# Substitutions in an antibody Fv directed at a TusA family sulfurtransferase

Target, a sulfurtransferase TusA family protein from Thermoprotei: MCSEEVDLRYTPISCTSHPVVRLRNVIGSLVERGVREVRVFFKAEDIPEDIMKLFLSKHGYLVKESRRLDDGSLMFIARREM

Starting Fv, with heavy (HC) and light (LC) chains each numbered sequentially: VH: EVQLQESGAELMKPGASVKISCKATGYTYTDYITEWIKQRPGHSLEWIGEIYSTASYAYYNEKVKGKVTFTADASSNTAYMQLSSLTSEDSAVYYCARVGRGKTYWGQGTTLTVSS VL: DIELTQSPATLSVTPGDSVSLSCRASQSVYSNLHWYQQKSHESPRLLIKYTKVRDSGIPSRFSGSGSGTDFTLSINSVETEDFGVYFCQQESGITYTFGGGTKLDIK

Structure prediction before any mutation:
Amino acid sequence: MCSEEVDLRYTPISCTSHPVVRLRNVIGSLVERGVREVRVFFKAEDIPEDIMKLFLSKHGYLVKESRRLDDGSLMFIARREM
Amino acid sequence: EVQLQESGAELMKPGASVKISCKATGYTYTDYITEWIKQRPGHSLEWIGEIYSTASYAYYNEKVKGKVTFTADASSNTAYMQLSSLTSEDSAVYYCARVGRGKTYWGQGTTLTVSS
Amino acid sequence: DIELTQSPATLSVTPGDSVSLSCRASQSVYSNLHWYQQKSHESPRLLIKYTKVRDSGIPSRFSGSGSGTDFTLSINSVETEDFGVYFCQQESGITYTFGGGTKLDIK
Repeated sequence: MCSEEVDLRYTPISCTSHPVVRLRNVIGSLVERGVREVRVFFKAEDIPEDIMKLFLSKHGYLVKESRRLDDGSLMFIARREM
Repeated sequence: EVQLQESGAELMKPGASVKISCKATGYTYTDYITEWIKQRPGHSLEWIGEIYSTASYAYYNEKVKGKVTFTADASSNTAYMQLSSLTSEDSAVYYCARVGRGKTYWGQGTTLTVSS
Repeated sequence: DIELTQSPATLSVTPGDSVSLSCRASQSVYSNLHWYQQKSHESPRLLIKYTKVRDSGIPSRFSGSGSGTDFTLSINSVETEDFGVYFCQQESGITYTFGGGTKLDIK
């Protein structure tokens, strides 16, 4: 069982990609590779919690755990139902 | 049983506005993403945009900015797409689709005819 | 916008034949490439998501492959219910786009 991390909190200063676009590309790759567990780090101001849950569910990942980190950002642990 | 029921065919004049509905049954509308797709006769599919839940969190195709507005009514479990300033290029079949966990479902399509 | 070019435009086959439909993107769409089927006077139906993952209820004779810019939908042993138009769609860019379609006709 593979577990992968996706950290949306860090964007290169020259990058103009919308966080949702970056998330689409990463998650699509994970689904293709059959990754069963993902840990997503994000700021609620960038992507609201409910929107992140819907997005992950679209890709077959159910959020099983949510944690608030020391810097106020969030981490979701989501698992693919198969 | 999951079903998306779209409103009936519309015959409109140029310059008018129309609101197309997509009523969901068998699931709660706010638990999924709704996609809106346009198809002109003999043409491919064209993505109009998507809305996450009933929130104002939506993404529109840049080409339809200012023409299309998504809304929703939680009490009736229905999504809406309004098109304004209609032209003949808006004549098409319009689909709503539910995407999210599990199978993808499509509405039956709403035919819009814009003629003078 | 990311352009998707499908080839061939029309493919005529006899039931039982195996076929491959091509979709080429103008820039990398990573694995965010999906395939839809649309029969005459019907709503589109999702077949394959994320390059190679069949949607629920899709027969195993449908499979997808490719990555980046070059993608293929394969149908092993075409059945009479498979005739129709097949579209590829990308969800990598801000604007999702569809290919022009490949019509699968009976010979």

All structures and outcomes here are computed rather than measured, and real binding may differ.

## 1. HC 32, LC 31 and LC 92

Grafting HC Y32→I, LC S31→P and LC S92→T onto the starting parent sequence leaves its predicted grip about unchanged. HC 32 stays peripheral, while the LC substitutions remove hydrogen bonds to target G28 and N25. HC salt bridges to target K58 and E81 also disappear. New hydrogen bonds, from HC G102 to target S57 and LC Y30 to target E32, may compensate. The parent stays.

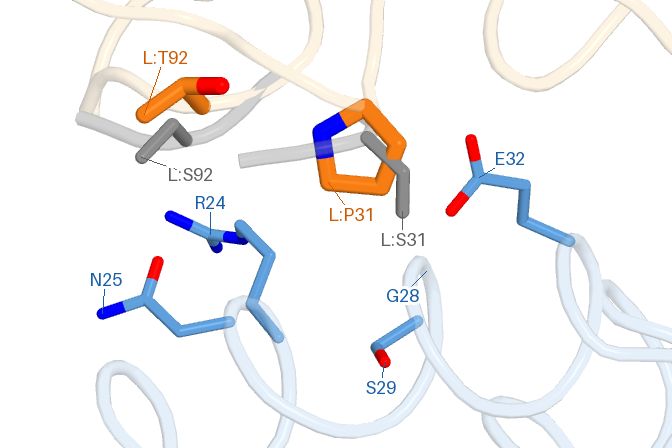
LC S31→P and S92→T near target R24, N25, G28 and E32, with old side chains gray, new ones orange and target residues blue. The close-ups each come from a single predicted structure, whose polar contacts are dashed; a bond that most other predictions lack is treated as absent in the text.

## 2. HC 53, HC 99 and LC 50

The mutant with HC S53→D, HC V99→I and LC Y50→F is predicted to be an impaired binder. In CDR-L2, phenylalanine still packs against target G28, V31 and H59 but lacks the hydroxyl that bonds to H59. HC I99 largely loses valine's contact with target K58, and HC D53 makes no stable contact. Either loss could contribute, and the mutant is dropped.

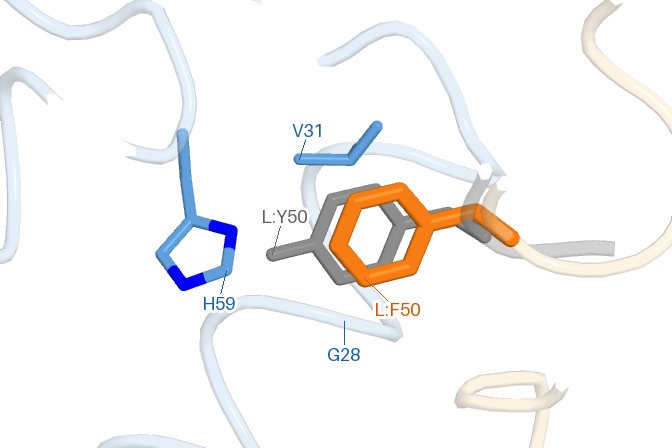
LC Y50→F with target G28, V31 and H59.

## 3. HC 52, LC 50 and LC 91

Relative to the parent sequence, HC Y52→P, LC Y50→T and LC E91→Q weaken the predicted association. No reliable binding mode emerges. The substitutions remove two rings, one covering target I51, L54 and F55 and one covering G28, V31 and H59, plus a charge paired with target K58. Their effects cannot be separated.

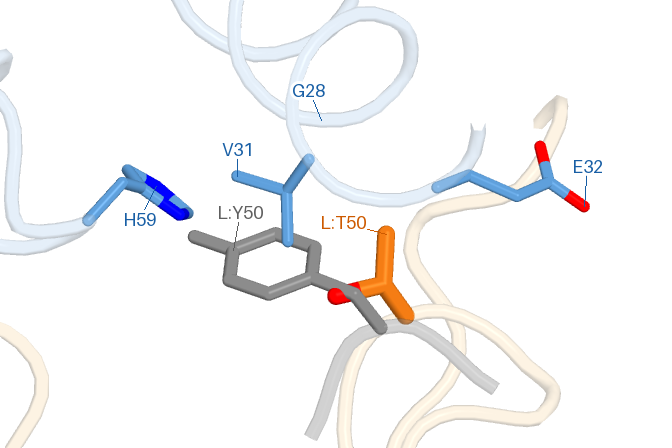
LC Y50→T with target G28, V31, E32 and H59.

## 4. HC 31, HC 55 and LC 53

With HC D31→G, HC A55→S and LC V53→I, the Fv is expected to bind better. The longer isoleucine in CDR-L2 reaches target V31, a plausible hydrophobic gain, while both HC positions remain marginal. HC G102 gains a backbone hydrogen bond to target S57, although HC E50 loses its salt bridge to target K58. All three substitutions enter the parent sequence.

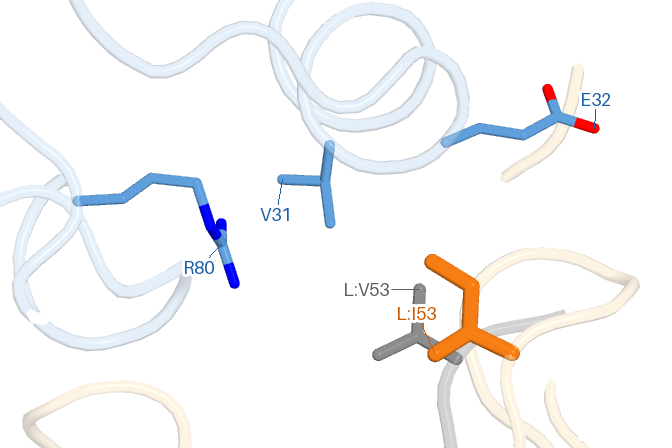
LC V53→I with target V31, E32 and R80.

## 5. HC 31 and LC 50

The mutant carrying HC G31→I and LC Y50→N is predicted to bind far worse. Asparagine still hydrogen-bonds to target H59 but no longer covers G28 and V31. HC I31 meets target D50, and the Fv shifts, breaking the HC E35 salt bridge to target K58 and an HC R101 backbone bond to target S57. A polar group alone appears insufficient at LC 50, though HC I31 may share responsibility.

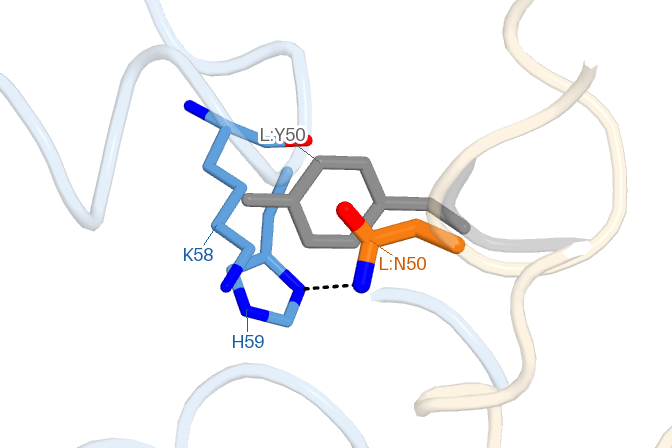
LC Y50→N with target K58 and H59, the old binder superimposed on the new pose.

## 6. HC 100 and LC 50

Introducing HC G100→A and LC Y50→R greatly loosens the predicted grip, and the complex cannot be modelled with confidence. Arginine puts a flexible, charged chain where a ring lay against the target's helices. Alanine may also constrain CDR-H3 beside target S57 and K58.

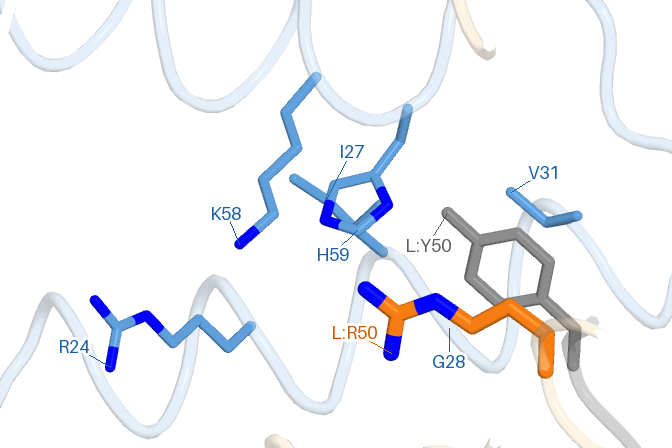
LC Y50→R with target R24, G28, V31, K58 and H59.

## 7. HC 100 and LC 32

For HC G100→Q with LC N32→R, the computed verdict is an impaired binder. In CDR-L1, arginine bonds to target N25 but gives up asparagine's hold on the R24 backbone, while HC Q100 only grazes target S57. LC E91 loses its salt bridge to target K58 and LC S92 its bond to target N25, suggesting that the larger side chain disturbs its neighbours.

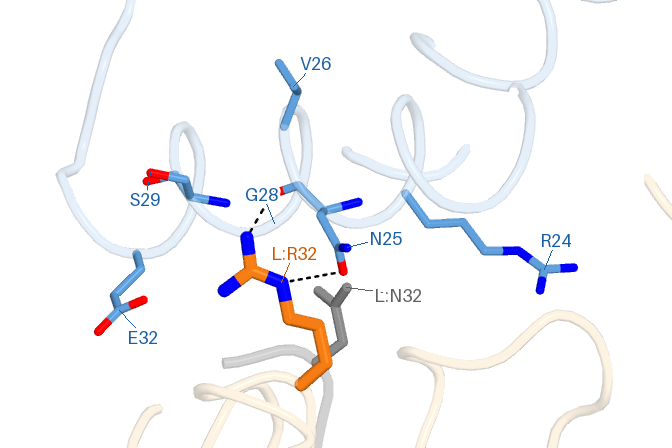
LC N32→R with target R24, N25, G28 and E32.

## 8. HC 32 and LC 96

Compared with the parent sequence, HC Y32→P and LC Y96→E sharply weaken the modelled association. LC Y96, in CDR-L3, hydrogen-bonds to target R24 and K58 and packs against R24. Glutamate forms a salt bridge with K58 but abandons R24, so charge complementarity may be a poor exchange for the ring. Proline could also distort CDR-H1, and HC R101 loses target L62 and E81.

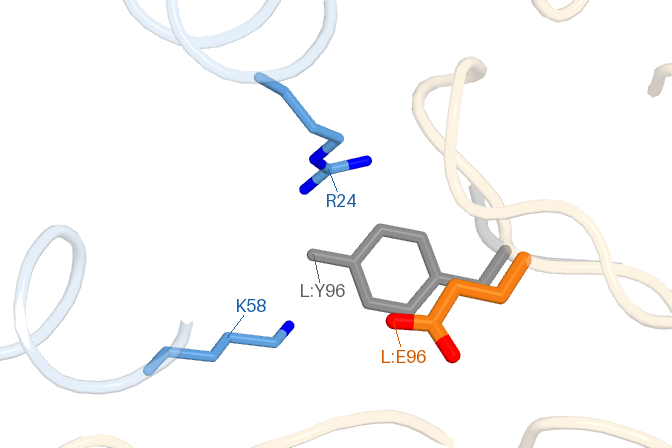
LC Y96→E with target R24 and K58.

## 9. HC 101 and LC 94

With HC R101→I and LC I94→F, predicted binding ends up worse. In CDR-H3, isoleucine keeps the contact with target L62 but loses the E81 salt bridge, and both HC 101 and G102 lose their backbone bonds to target S57. Its β-branched side chain may suit this loop poorly. New packing of LC F94 against target H18 and V21 does not rescue the mutant.

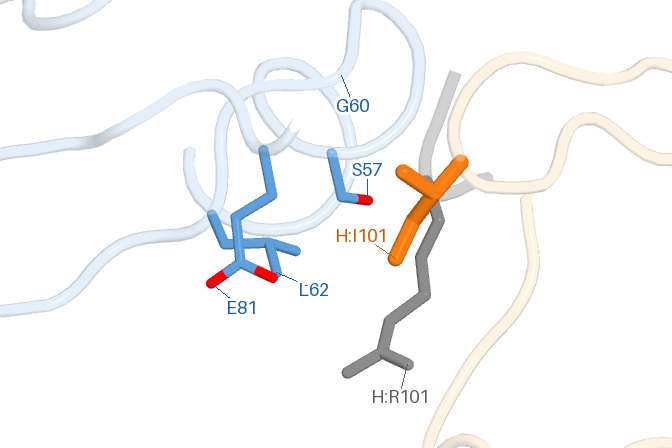
HC R101→I with target S57, L62 and E81.

## 10. HC 102 and LC 96

The mutant combining HC G102→A and LC Y96→F is expected to bind worse. Phenylalanine still lies against target R24 but cannot hydrogen-bond to R24 or K58. The backbone bonds from HC 101 and 102 to target S57 also vanish, perhaps because the loop needs glycine's conformational freedom.

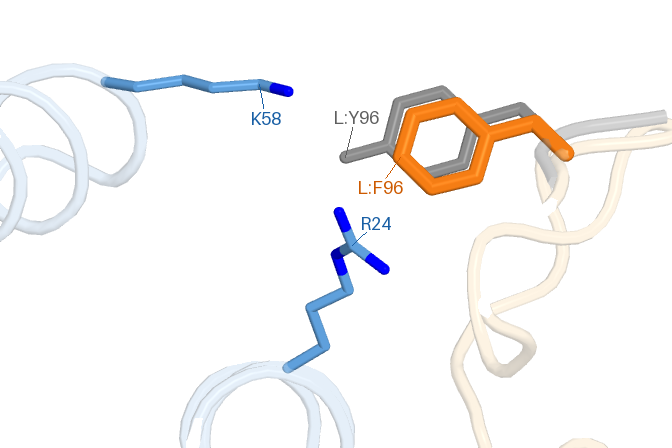
LC Y96→F with target R24 and K58.

## 11. HC 33 and HC 53

Grafting HC I33→V and HC S53→D onto the parent sequence improves its predicted grip. The smaller valine in CDR-H1 retains packing against target L54 and K58, and aspartate, like serine, only skims L54. These local contacts do not explain the gain. Slight reseating may, since HC E50 recovers its salt bridge to target K58 and HC Y59 reaches target V20. Both substitutions are carried forward.

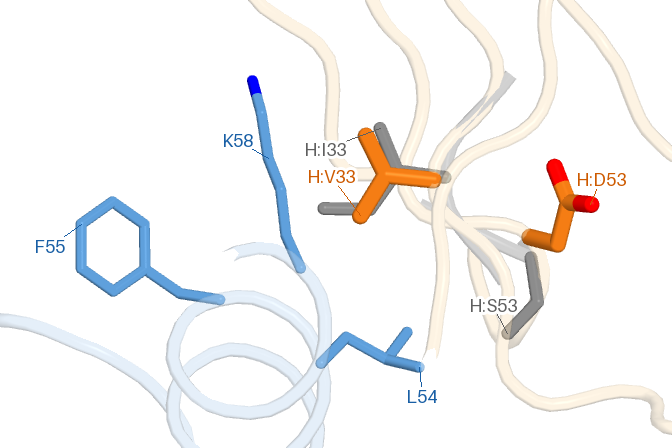
HC I33→V and S53→D with target L54, F55 and K58.

## 12. HC 52, HC 55 and HC 102

The mutant with HC Y52→R, HC S55→D and HC G102→S is predicted to be severely impaired. Its placement on the target is uncertain. Two new charges in CDR-H2 lie near the hydrophobic patch of target I51, L54 and F55, one replacing the ring that covered it. Serine at HC 102 may additionally disturb the backbone bond to target S57.

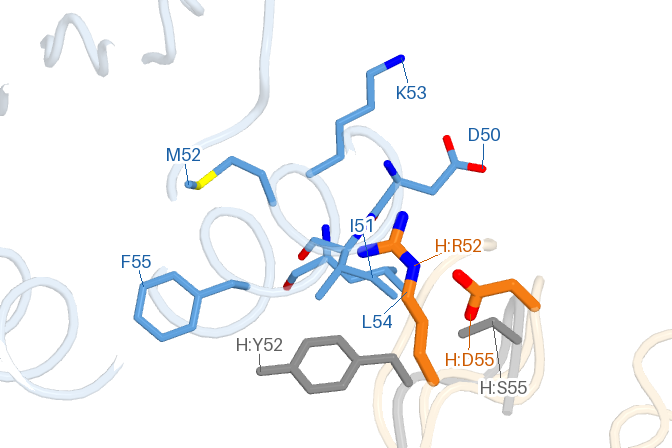
HC Y52→R and S55→D superimposed on the earlier pose, with target I51, L54 and F55.

## 13. HC 56 and LC 51

Relative to the parent sequence, HC S56→D and LC T51→I strengthen the predicted association. In CDR-L2, isoleucine packs against target E32, which threonine scarcely reached. This is the likelier source of the gain, as HC 56 makes no stable contact before or after. LC K49 also approaches the like-charged target R80, apparently at tolerable cost. The pair joins the parent sequence.

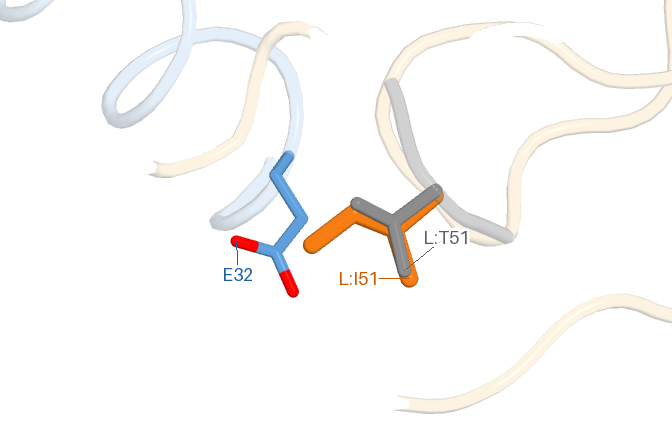
LC T51→I with target E32.

## 14. HC 33, HC 101 and LC 32

With HC V33→D, HC R101→N and LC N32→Q, the Fv is expected to bind worse. HC D33 trades packing on target L54 for a salt bridge to K58, which already has acidic partners. HC N101 keeps the backbone bonds to target S57 but loses L62 and E81, and LC Q32 loses the bond to target N25. The extra ion pair seemingly cannot offset these losses.

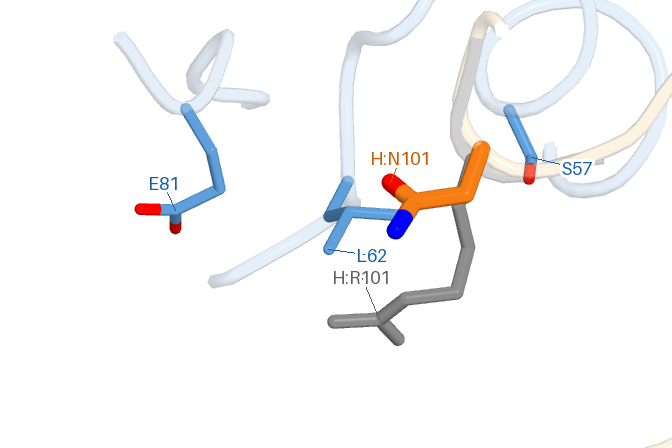
HC R101→N with target S57, L62 and E81.

## 15. HC 33, LC 50 and LC 96

The mutant carrying HC V33→I, LC Y50→L and LC Y96→W is predicted to bind far worse. No dependable complex is obtained. Isoleucine was accommodated at HC 33 in earlier parents, which points to the two tyrosines. Leucine cannot hydrogen-bond to target H59, and tryptophan may be too bulky between target R24 and K58.

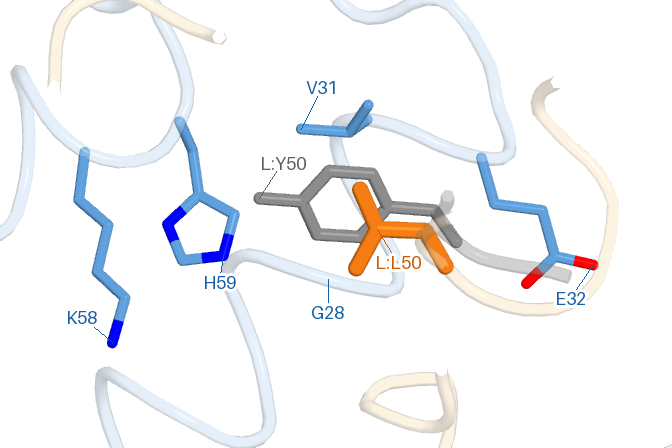
LC Y50→L with target G28, V31, E32, K58 and H59.

## 16. HC 35 and LC 91

Introducing HC E35→F and LC E91→D greatly loosens the modelled grip. Both glutamates, in CDR-H1 and CDR-L3, form salt bridges with target K58, and neither replacement does. Phenylalanine makes no stable contact, while the shorter aspartate contributes only a backbone bond to target R24. Reach therefore seems to matter alongside charge.

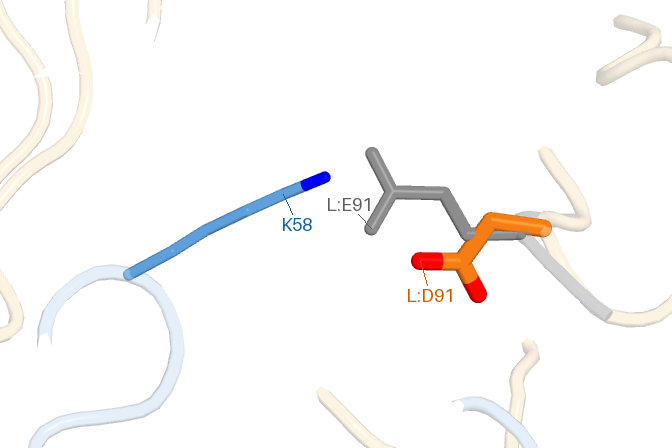
LC E91→D with target K58.

## 17. HC 100 and LC 50

For HC G100→N with LC Y50→R, the computed verdict is a severely impaired binder. As in mutant 6, no reliable pose results. Losing the tyrosine's contacts with target G28, V31, E32 and H59 is a likely cause, but both mutants also replace HC G100, so arginine's effect is not isolated.

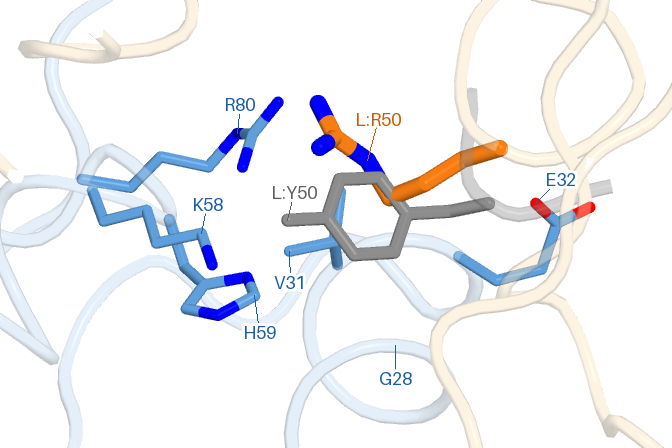
LC Y50→R with target G28, V31, E32, H59 and R80.

## 18. HC 101 and LC 93

Compared with the parent sequence, HC R101→L and LC G93→S leave the predicted association about the same. Leucine loses the salt bridge to target E81 but preserves both the S57 backbone bonds and the L62 packing, which neither isoleucine nor asparagine managed. LC S93 keeps the backbone bond to target R24, and LC I94 adds another. The salt bridge appears dispensable in this setting. The parent is retained.

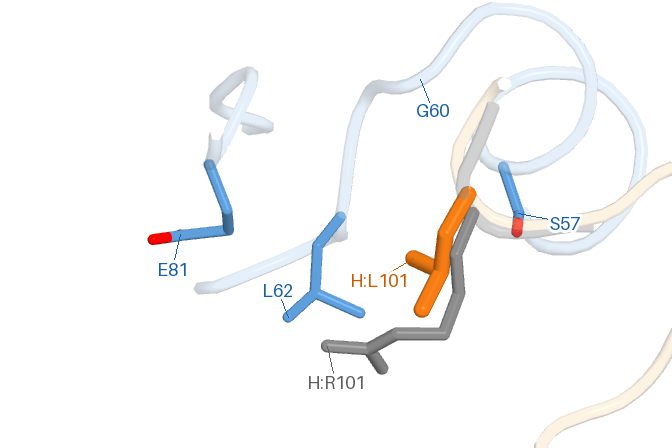
HC R101→L with target S57, L62 and E81.

## Final design and target preferences

Mutant 13 is the best design, with far better predicted binding than the start and a confidently modelled interface. It carries HC D31→G, I33→V, A55→S, S53→D and S56→D, with LC T51→I and V53→I.

Final sequence: VH: EVQLQESGAELMKPGASVKISCKATGYTYTGYVTEWIKQRPGHSLEWIGEIYDTSDYAYYNEKVKGKVTFTADASSNTAYMQLSSLTSEDSAVYYCARVGRGKTYWGQGTTLTVSS VL: DIELTQSPATLSVTPGDSVSLSCRASQSVYSNLHWYQQKSHESPRLLIKYIKIRDSGIPSRFSGSGSGTDFTLSINSVETEDFGVYFCQQESGITYTFGGGTKLDIK

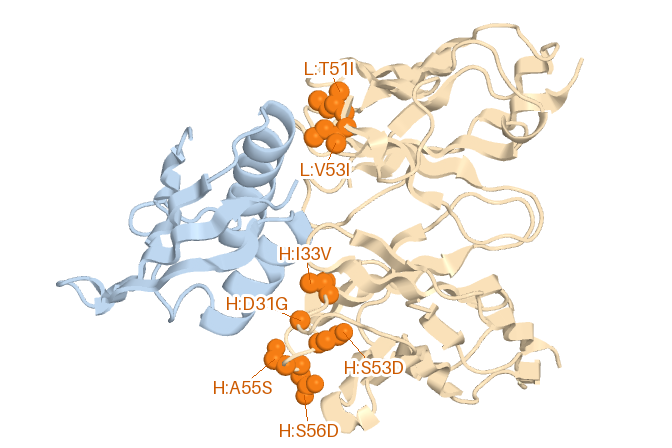
The final complex, with the target pale blue, the Fv pale orange and side chains differing from the start as orange spheres.

Because every mutant combines substitutions, preferences at single positions are inferences. The predictions favor glutamates at HC 35, HC 50 and LC 91 around target K58, with a small hydrophobic residue at HC 33. They favor tyrosine at LC 50, spanning target G28, V31 and H59; at LC 96, between target R24 and K58; and at HC 52, over target I51, L54 and F55. Asparagine at LC 32 suits target R24 and N25.

In CDR-H3, the models favor glycines at HC 100 and 102 flanking an arginine or leucine that covers target L62 and preserves backbone bonding to S57. Predicted gains accompany modest changes around this core, including isoleucines at LC 51 and 53 against target E32 and V31. The predictions argue against replacing those three tyrosines, shortening or neutralizing the partners of K58, and trading established packing for new charges.